User: The target is a response regulator from Sphingobacteriaceae.

Target sequence: MIDTNIEQQTICVIDDDKIQHFTIEKSIQMQGLTRNMICFENGEEAMTFFSTNTANASLLPDIIFLDINMPVVNGWQFLKQYELIKDQIKKEIKIYVVSSSINDSEIDQANSNIHVSGFLSKPLKPEKLREICTL

Starting nanobody, numbered sequentially along the chain: QVQLQESGGGLVQAGGSLRLSCAASGRTDSIAVMAWFRQTPGKEREFVAAILLLIGDTLYADSVKGRLTISRGNAKNTVSLQMNVLKPDDTAVYYCAADDLASPGELYYWGQGTQVTVSS

A model of the two together, with the target as the first chain:
Amino acid sequence: MIDTNIEQQTICVIDDDKIQHFTIEKSIQMQGLTRNMICFENGEEAMTFFSTNTANASLLPDIIFLDINMPVVNGWQFLKQYELIKDQIKKEIKIYVVSSSINDSEIDQANSNIHVSGFLSKPLKPEKLREICTL
Amino acid sequence: QVQLQESGGGLVQAGGSLRLSCAASGRTDSIAVMAWFRQTPGKEREFVAAILLLIGDTLYADSVKGRLTISRGNAKNTVSLQMNVLKPDDTAVYYCAADDLASPGELYYWGQGTQVTVSS
């Protein structure tokens, strides 16, 4: 079995909570998953990065963990802006919506978005993180 | 159902030291992270430090790096915050926090807080 894609993946975490960045990074390291991780503390910084680099697929992540409840640009606002630039991006990016809420309307909203690969509740458990990163 | 009990707060002169402690009780087998936050009146709660209980790795806010040290205590699910070279700006209520990986929808449990006052 050749599993080189896992070691080359770049994971992006968009979440205003630095502890979430820290715990996800450490879980990835301890499980031997990806070597690269990009973090943003709000949707605005994240969207600027994506919109600036649409032509540079090697700089863009393969997986995004997107927190919904963020200041400045929240996760839903990020998804709306992402839709406007998605066609310029030359790679498949899987977006997982992450929330500390178990609100059915957030789940339904995430599931109805064609750019969203799944909905995850916080805190993100190590086994779920491994499952997503080994798809 | 995690309860957090902070201790060790008080009044100290600038340049002095304090050691805060926090013990978690209740359903603690799913706690992965414990952390300290602080809050001054009229401001949002500010992150101070965090530690992964299993491996001991630590994270610090830039404003406290080198002066404050989070560590695991002798008892399971206990952490401390060693506070050295204290400044009046460190005056705040310090809160202990713990994550709960077993409970979806809850991010952190919070203690009641302990007051630290640094006199000039």

None of these binders has been made or tested, so all structures and binding effects are predictions.

If the starting nanobody acquires L107F, which direction does binding move?

Model: Sharply downward, by prediction. Leu107, in the binder's CDR3, rests against target Lys122, whereas the phenylalanine variant has no reliable placement on the target. The rigid ring may be too bulky for the space that leucine fills. The starting design remains the parent sequence.

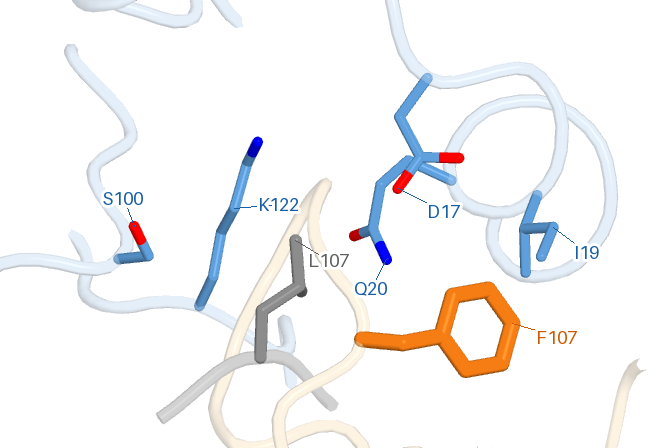
L107F is overlaid on the earlier design's pose near target Asp17, Gln20 and Lys122, with the old side chain gray, the new one orange and target residues blue. In every panel, a dashed line is a polar contact in that particular model; the text goes by what most predictions agree on, which may be fewer bonds.

User: Does G105D bring about stronger binding than that of the parent sequence?

Model: Yes, stronger binding is predicted. Gly105 in CDR3 only grazes target Ser100, Ile102 and Lys122, and the aspartate grazes Ser100 alone, so direct contacts don't explain the gain. Replacing a flexible glycine might steady the loop, or the negative charge might attract Lys122 from a distance. G105D joins the parent sequence.

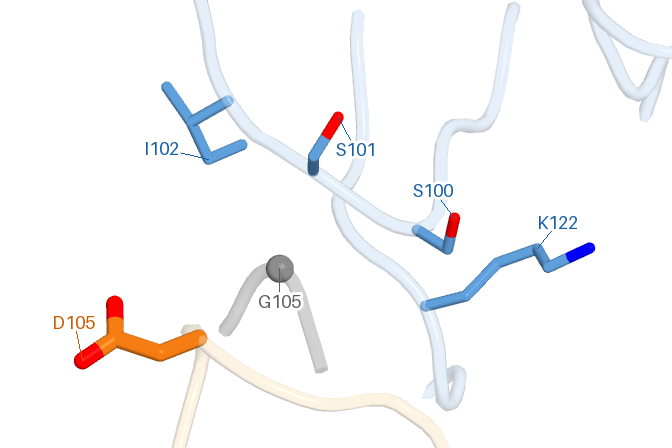
G105D is shown with target Ser100, Ser101, Ile102 and Lys122.

User: Is D100S likely to hurt the interaction with the target?

Model: Yes, it is expected to hurt. Aspartate and serine at this CDR3 position both just brush target Pro123, which leaves the cause unclear. The aspartate may help shape the loop, and it stays in the parent sequence.

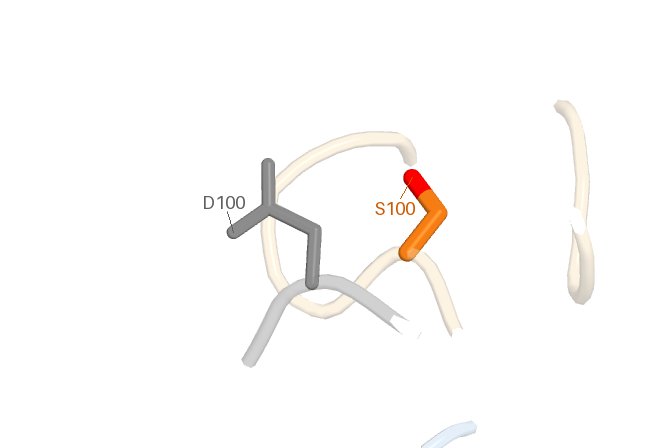
D100S is shown with no target residue close enough to be drawn.

User: Is the A35G variant predicted to bind the target more strongly?

Model: No, it is predicted to bind more weakly. Ala35 in CDR1 lightly touches target Ile19, while glycine makes no lasting contact. Binder Phe37, Phe47 and Ala50 also gather around Ile19, so the alanine's methyl group may help complete a hydrophobic pocket. Glycine could also loosen the backbone. Ala35 is kept.

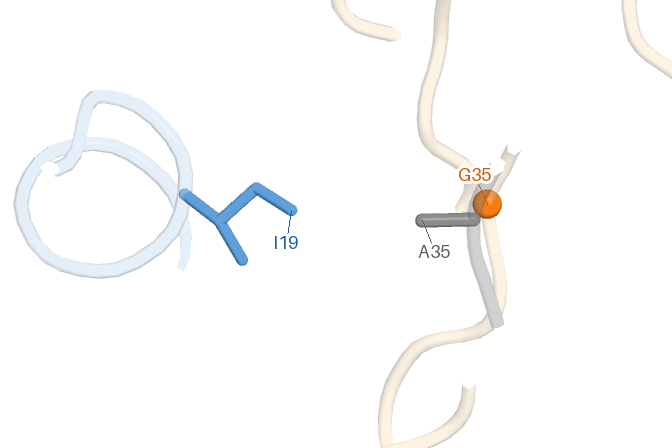
A35G is shown beside target Ile19.

User: Suppose the parent sequence acquires L107G. Which way does binding go?

Model: Steeply downward, according to the prediction. In the current parent sequence, Leu107 lies against target Gln20, Ser100, Lys122 and Pro123. Glycine has no side chain to fill that space, and no dependable bound arrangement emerges. The leucine seems to anchor CDR3, and it stays.

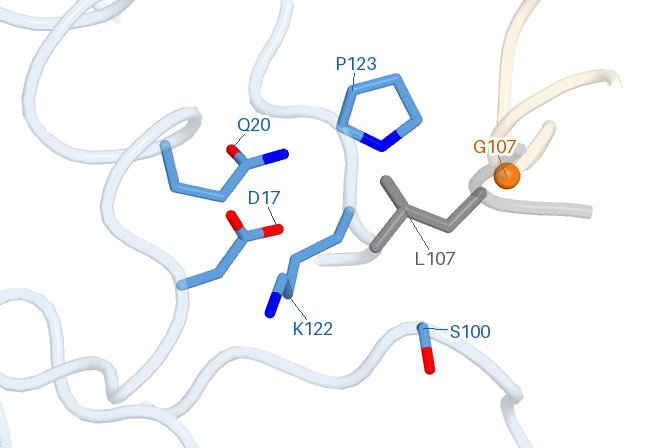
L107G is shown among target Gln20, Ser100, Lys122 and Pro123.

User: Does L59F give stronger binding than the parent sequence?

Model: No, predicted binding weakens greatly. Leu59 in CDR2 sits against target Lys18 and Phe22. Although neighbouring aromatic rings can pair well, the phenylalanine variant cannot be placed on the target with confidence. The larger, flatter side chain may crowd the target helix. The substitution is dropped.

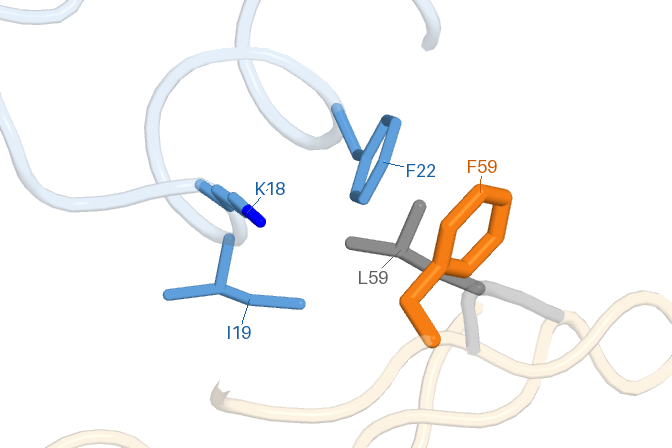
L59F is shown with target Lys18, Ile19 and Phe22.

User: Could you tell me whether L52K is likely to hurt the interaction?

Model: Yes, it is expected to hurt badly. Leu52 in CDR2 contacts target Phe22 and Lys26, and with lysine there the binding geometry becomes uncertain. A plausible reason is that it puts a positive charge on a nonpolar patch, next to the like charge of Lys26. The parent sequence keeps Leu52.

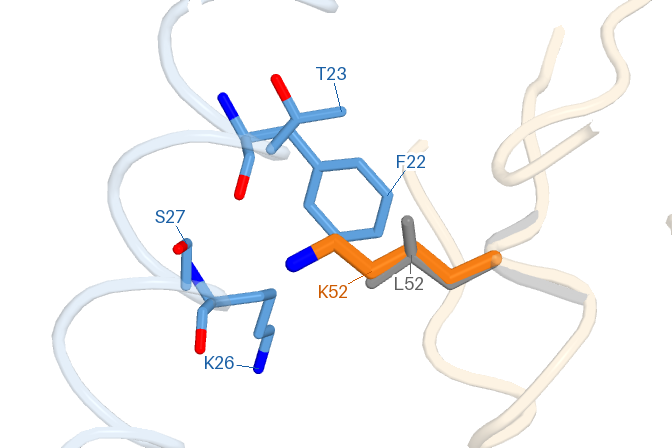
L52K is overlaid on the earlier design's pose near target Phe22, Thr23, Lys26 and Ser27.

User: Is the L107D variant predicted to bind more strongly?

Model: No, its computed binding is far weaker. The leucine's packing against target Gln20, Ser100, Lys122 and Pro123 gives way to a complex with no trustworthy arrangement. Aspartate could in principle pair with Lys122, but it is shorter and costly to bury away from water. Nonpolar fit seems to matter more here than opposite charge, and Leu107 is retained.

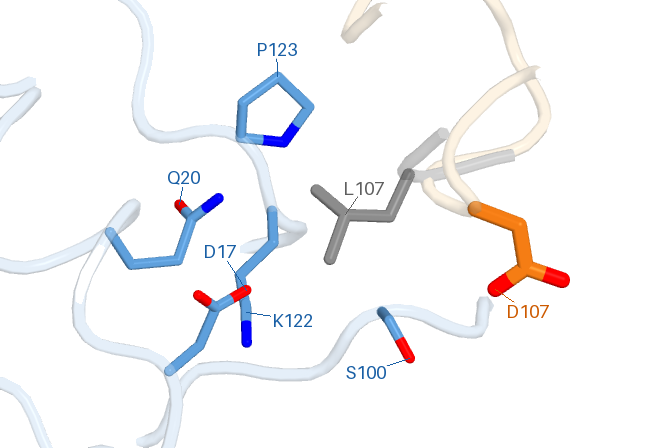
L107D is shown with target Asp17, Gln20, Ser100, Lys122 and Pro123.

User: If the parent sequence takes on L107M instead, where does binding move?

Model: Far downward, in the prediction. Methionine keeps the contact with target Lys122 but loses those with Gln20, Ser100 and Pro123. Next door, binder Tyr108 also loses its hydrogen bond to target Gln20. Alongside the phenylalanine, glycine and aspartate trials, this suggests that hydrophobicity is not enough and that leucine's compact, branched shape matters. The parent sequence is unchanged.

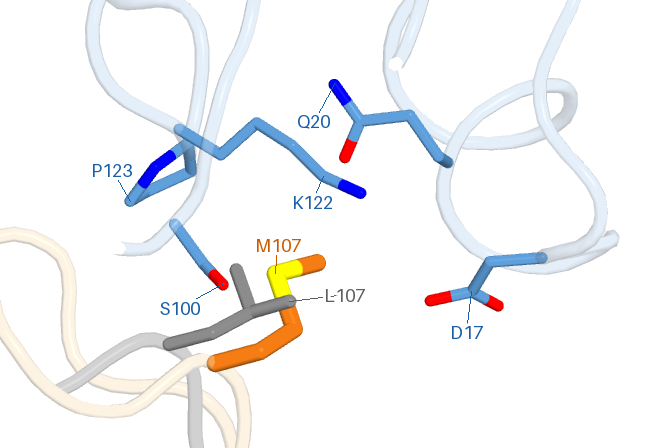
L107M is shown near target Gln20, Ser100, Lys122 and Pro123.

User: Does D99Q bring about stronger binding?

Model: Yes, modelled binding strengthens. Asp99 in CDR3 has no consistent contact with the target, while glutamine hydrogen-bonds to target Gln20 and leans on Pro123. Its longer, neutral side chain probably reaches a polar partner without bringing a charge into the interface.

The gain comes even though binder Val33 loses its contact with target Ile19 and binder Tyr108 loses its hydrogen bond to Gln20. That bond therefore looks dispensable, at least when glutamine supplies another. D99Q is carried forward with G105D.

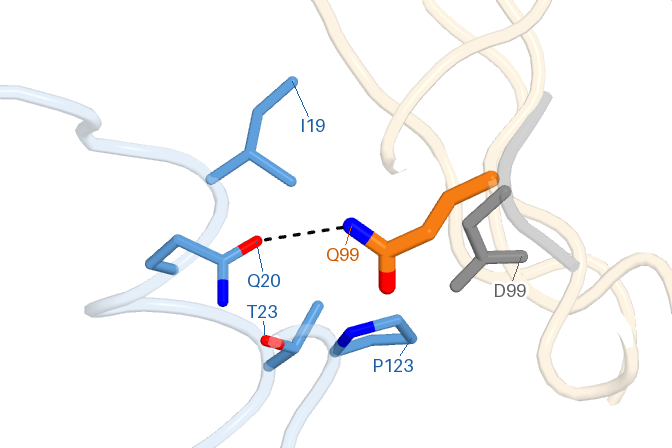
D99Q is shown with target Ile19, Gln20, Thr23 and Pro123.

User: Is Y108F likely to harm the interaction?

Model: Yes, the predicted harm is large. Tyr108 in CDR3 hydrogen-bonds to target Asp17 and presses against both Asp17 and Ile19. Phenylalanine keeps only the Ile19 contact. Because the two side chains differ by just a hydroxyl group, the loss points to the hydrogen bond with the Asp17 carboxylate as an important link. Tyr108 stays.

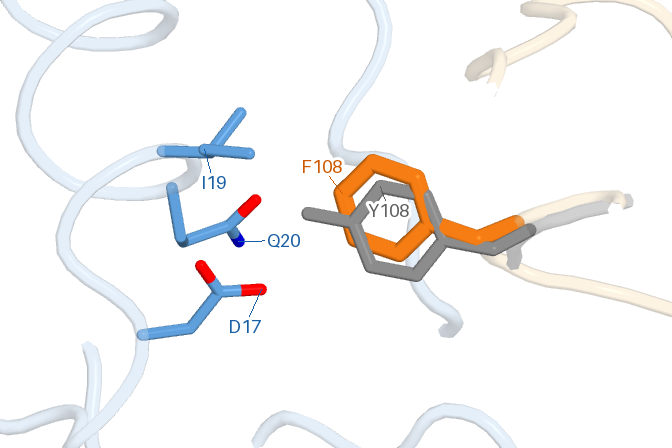
Y108F is shown beside target Asp17, Ile19 and Gln20.

User: Is the A32F/D100S/L101Y/P104R variant predicted to bind the target more strongly?

Model: Yes, it is predicted to bind more strongly. In CDR1, Ala32 has no stable target contact, while Phe32 reaches target Thr23 and Pro123. In CDR3, Leu101 meets only target Pro123, while Tyr101 extends across Pro123, Lys125 and Pro126. Aromatic rings often sit well against prolines, which may suit this target loop.

Binder position 100 still just skims Pro123. Binder Pro104 faintly touches target Ile102, and the arginine replacing it has no steady partner. Elsewhere, binder Val33 gains a contact with target Thr23, and binder Gln99 stops packing against Pro123.

The new rings are a plausible source of the gain, but this trial cannot credit any one substitution. D100S is unfavorable alone in an earlier parent sequence, and here its cost may be either outweighed or absent. All four substitutions enter the parent sequence.

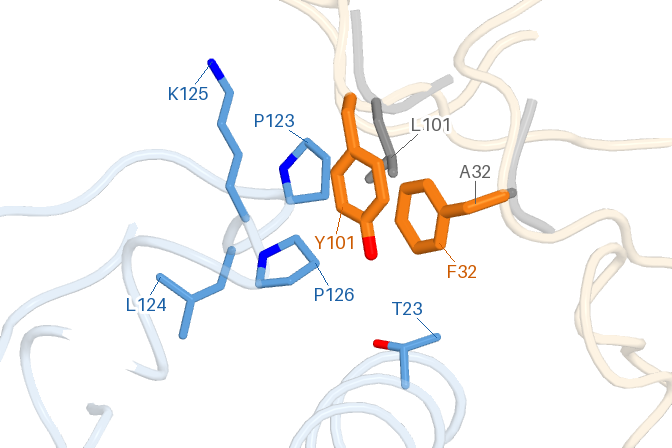
L101Y and A32F are shown with target Thr23, Pro123, Leu124, Lys125 and Pro126.

User: Were the parent sequence to acquire V33K, which direction would binding move?

Model: Strongly downward, by prediction. Val33 in CDR1 sits against target Thr23. Lysine hydrogen-bonds to Thr23 and reaches target Ile19, while binder Leu54 gains a contact with target Met30 and binder Leu59 gains one with Ile19. However, binder Phe32 comes away from Thr23, and binder Phe37 and Ala50 come away from Ile19. The long, charged side chain seems to disturb packing that is worth more than the new contacts. Val33 is kept.

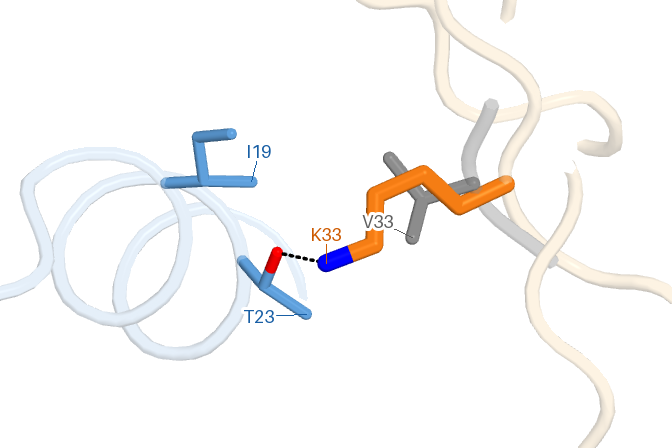
V33K is shown with target Ile19 and Thr23.

User: Does L54A produce stronger binding than that of the parent sequence?

Model: No, predicted binding is about the same. Leucine and alanine at this CDR2 position each make only glancing contact with target Met30, so there is probably little packing to lose by shortening the side chain. The parent sequence retains Leu54.

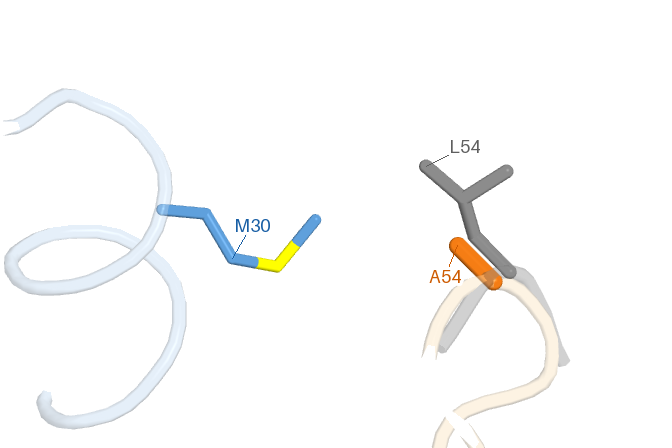
L54A is shown near target Met30.

User: Is L52Y likely to hurt the interaction with the target?

Model: No, the interaction is expected to stay roughly level. Tyrosine preserves the leucine's contacts with target Phe22 and Lys26 and adds Thr23 and Met30. Binder Ala50, Leu54 and Ile55 also gain contacts with target Phe22, Met30 and Lys26, respectively. The contacts don't explain why this broader packing brings no benefit. Compared with L52K, the result suggests that the position accepts a large uncharged side chain more readily than a positive one. Leu52 stays.

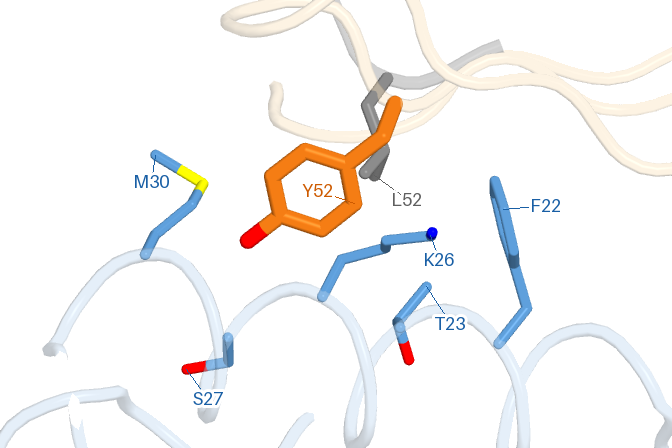
L52Y is shown with target Phe22, Thr23, Lys26, Ser27 and Met30.

User: Which design is best overall?

Model: It is the one carrying A32F/D99Q/D100S/L101Y/P104R/G105D. Its predicted binding is far better than that of the starting nanobody, and its interface is modelled with confidence.

Final sequence: QVQLQESGGGLVQAGGSLRLSCAASGRTDSIFVMAWFRQTPGKEREFVAAILLLIGDTLYADSVKGRLTISRGNAKNTVSLQMNVLKPDDTAVYYCAAQSYASRDELYYWGQGTQVTVSS

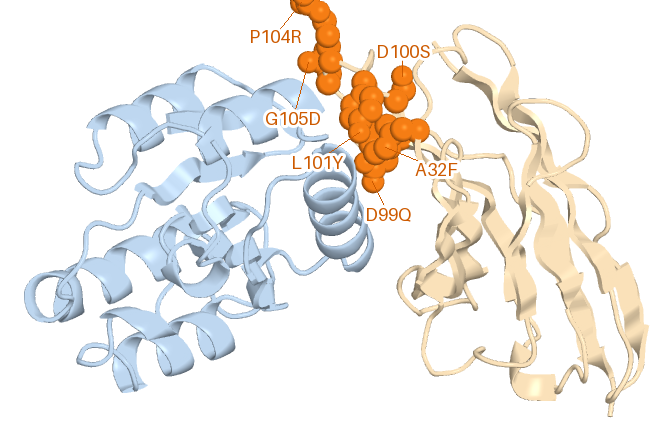
The whole final complex is shown with the target pale blue, the binder pale orange and the side chains that differ from the start as orange spheres.

User: What does this target want from a binder?

Model: The predictions favor mostly nonpolar coverage of the target's helical face from Lys18 to Met30 and of the neighbouring stretch from Lys122 to Pro126. On the helix, target Ile19 is enclosed by the binder's framework Phe37 and Phe47 together with Ala50 and Tyr108, and alanine is preferred to glycine at nearby position 35. In CDR2, Leu52 and Leu59 cover target Phe22, Ile55 meets target Met30, and Asp57 forms a salt bridge with target Lys26. The roles of Phe37, Phe47, Ala50, Ile55 and Asp57 rest on modelled contacts alone, since no trial changes them.

In CDR3, the clearest preferences are leucine at 107, against target Ser100, Lys122 and Pro123, and tyrosine at 108, with its hydroxyl bonded to target Asp17. Aspartate at 105 and glutamine at 99 each improve predicted binding, though neither is among the final design's main contacts. Aromatic residues at binder positions 32 and 101 extend coverage over target Thr23 and the Pro123 to Pro126 loop, but their support comes only from a combined trial.

The predictions disfavor lysine at binder positions 33 and 52, phenylalanine at 59 and 108, and every replacement tried for Leu107. They tolerate alanine at 54 and tyrosine at 52 without rewarding either. Overall, they favor preserving the close fit of these core side chains over simply adding contacts.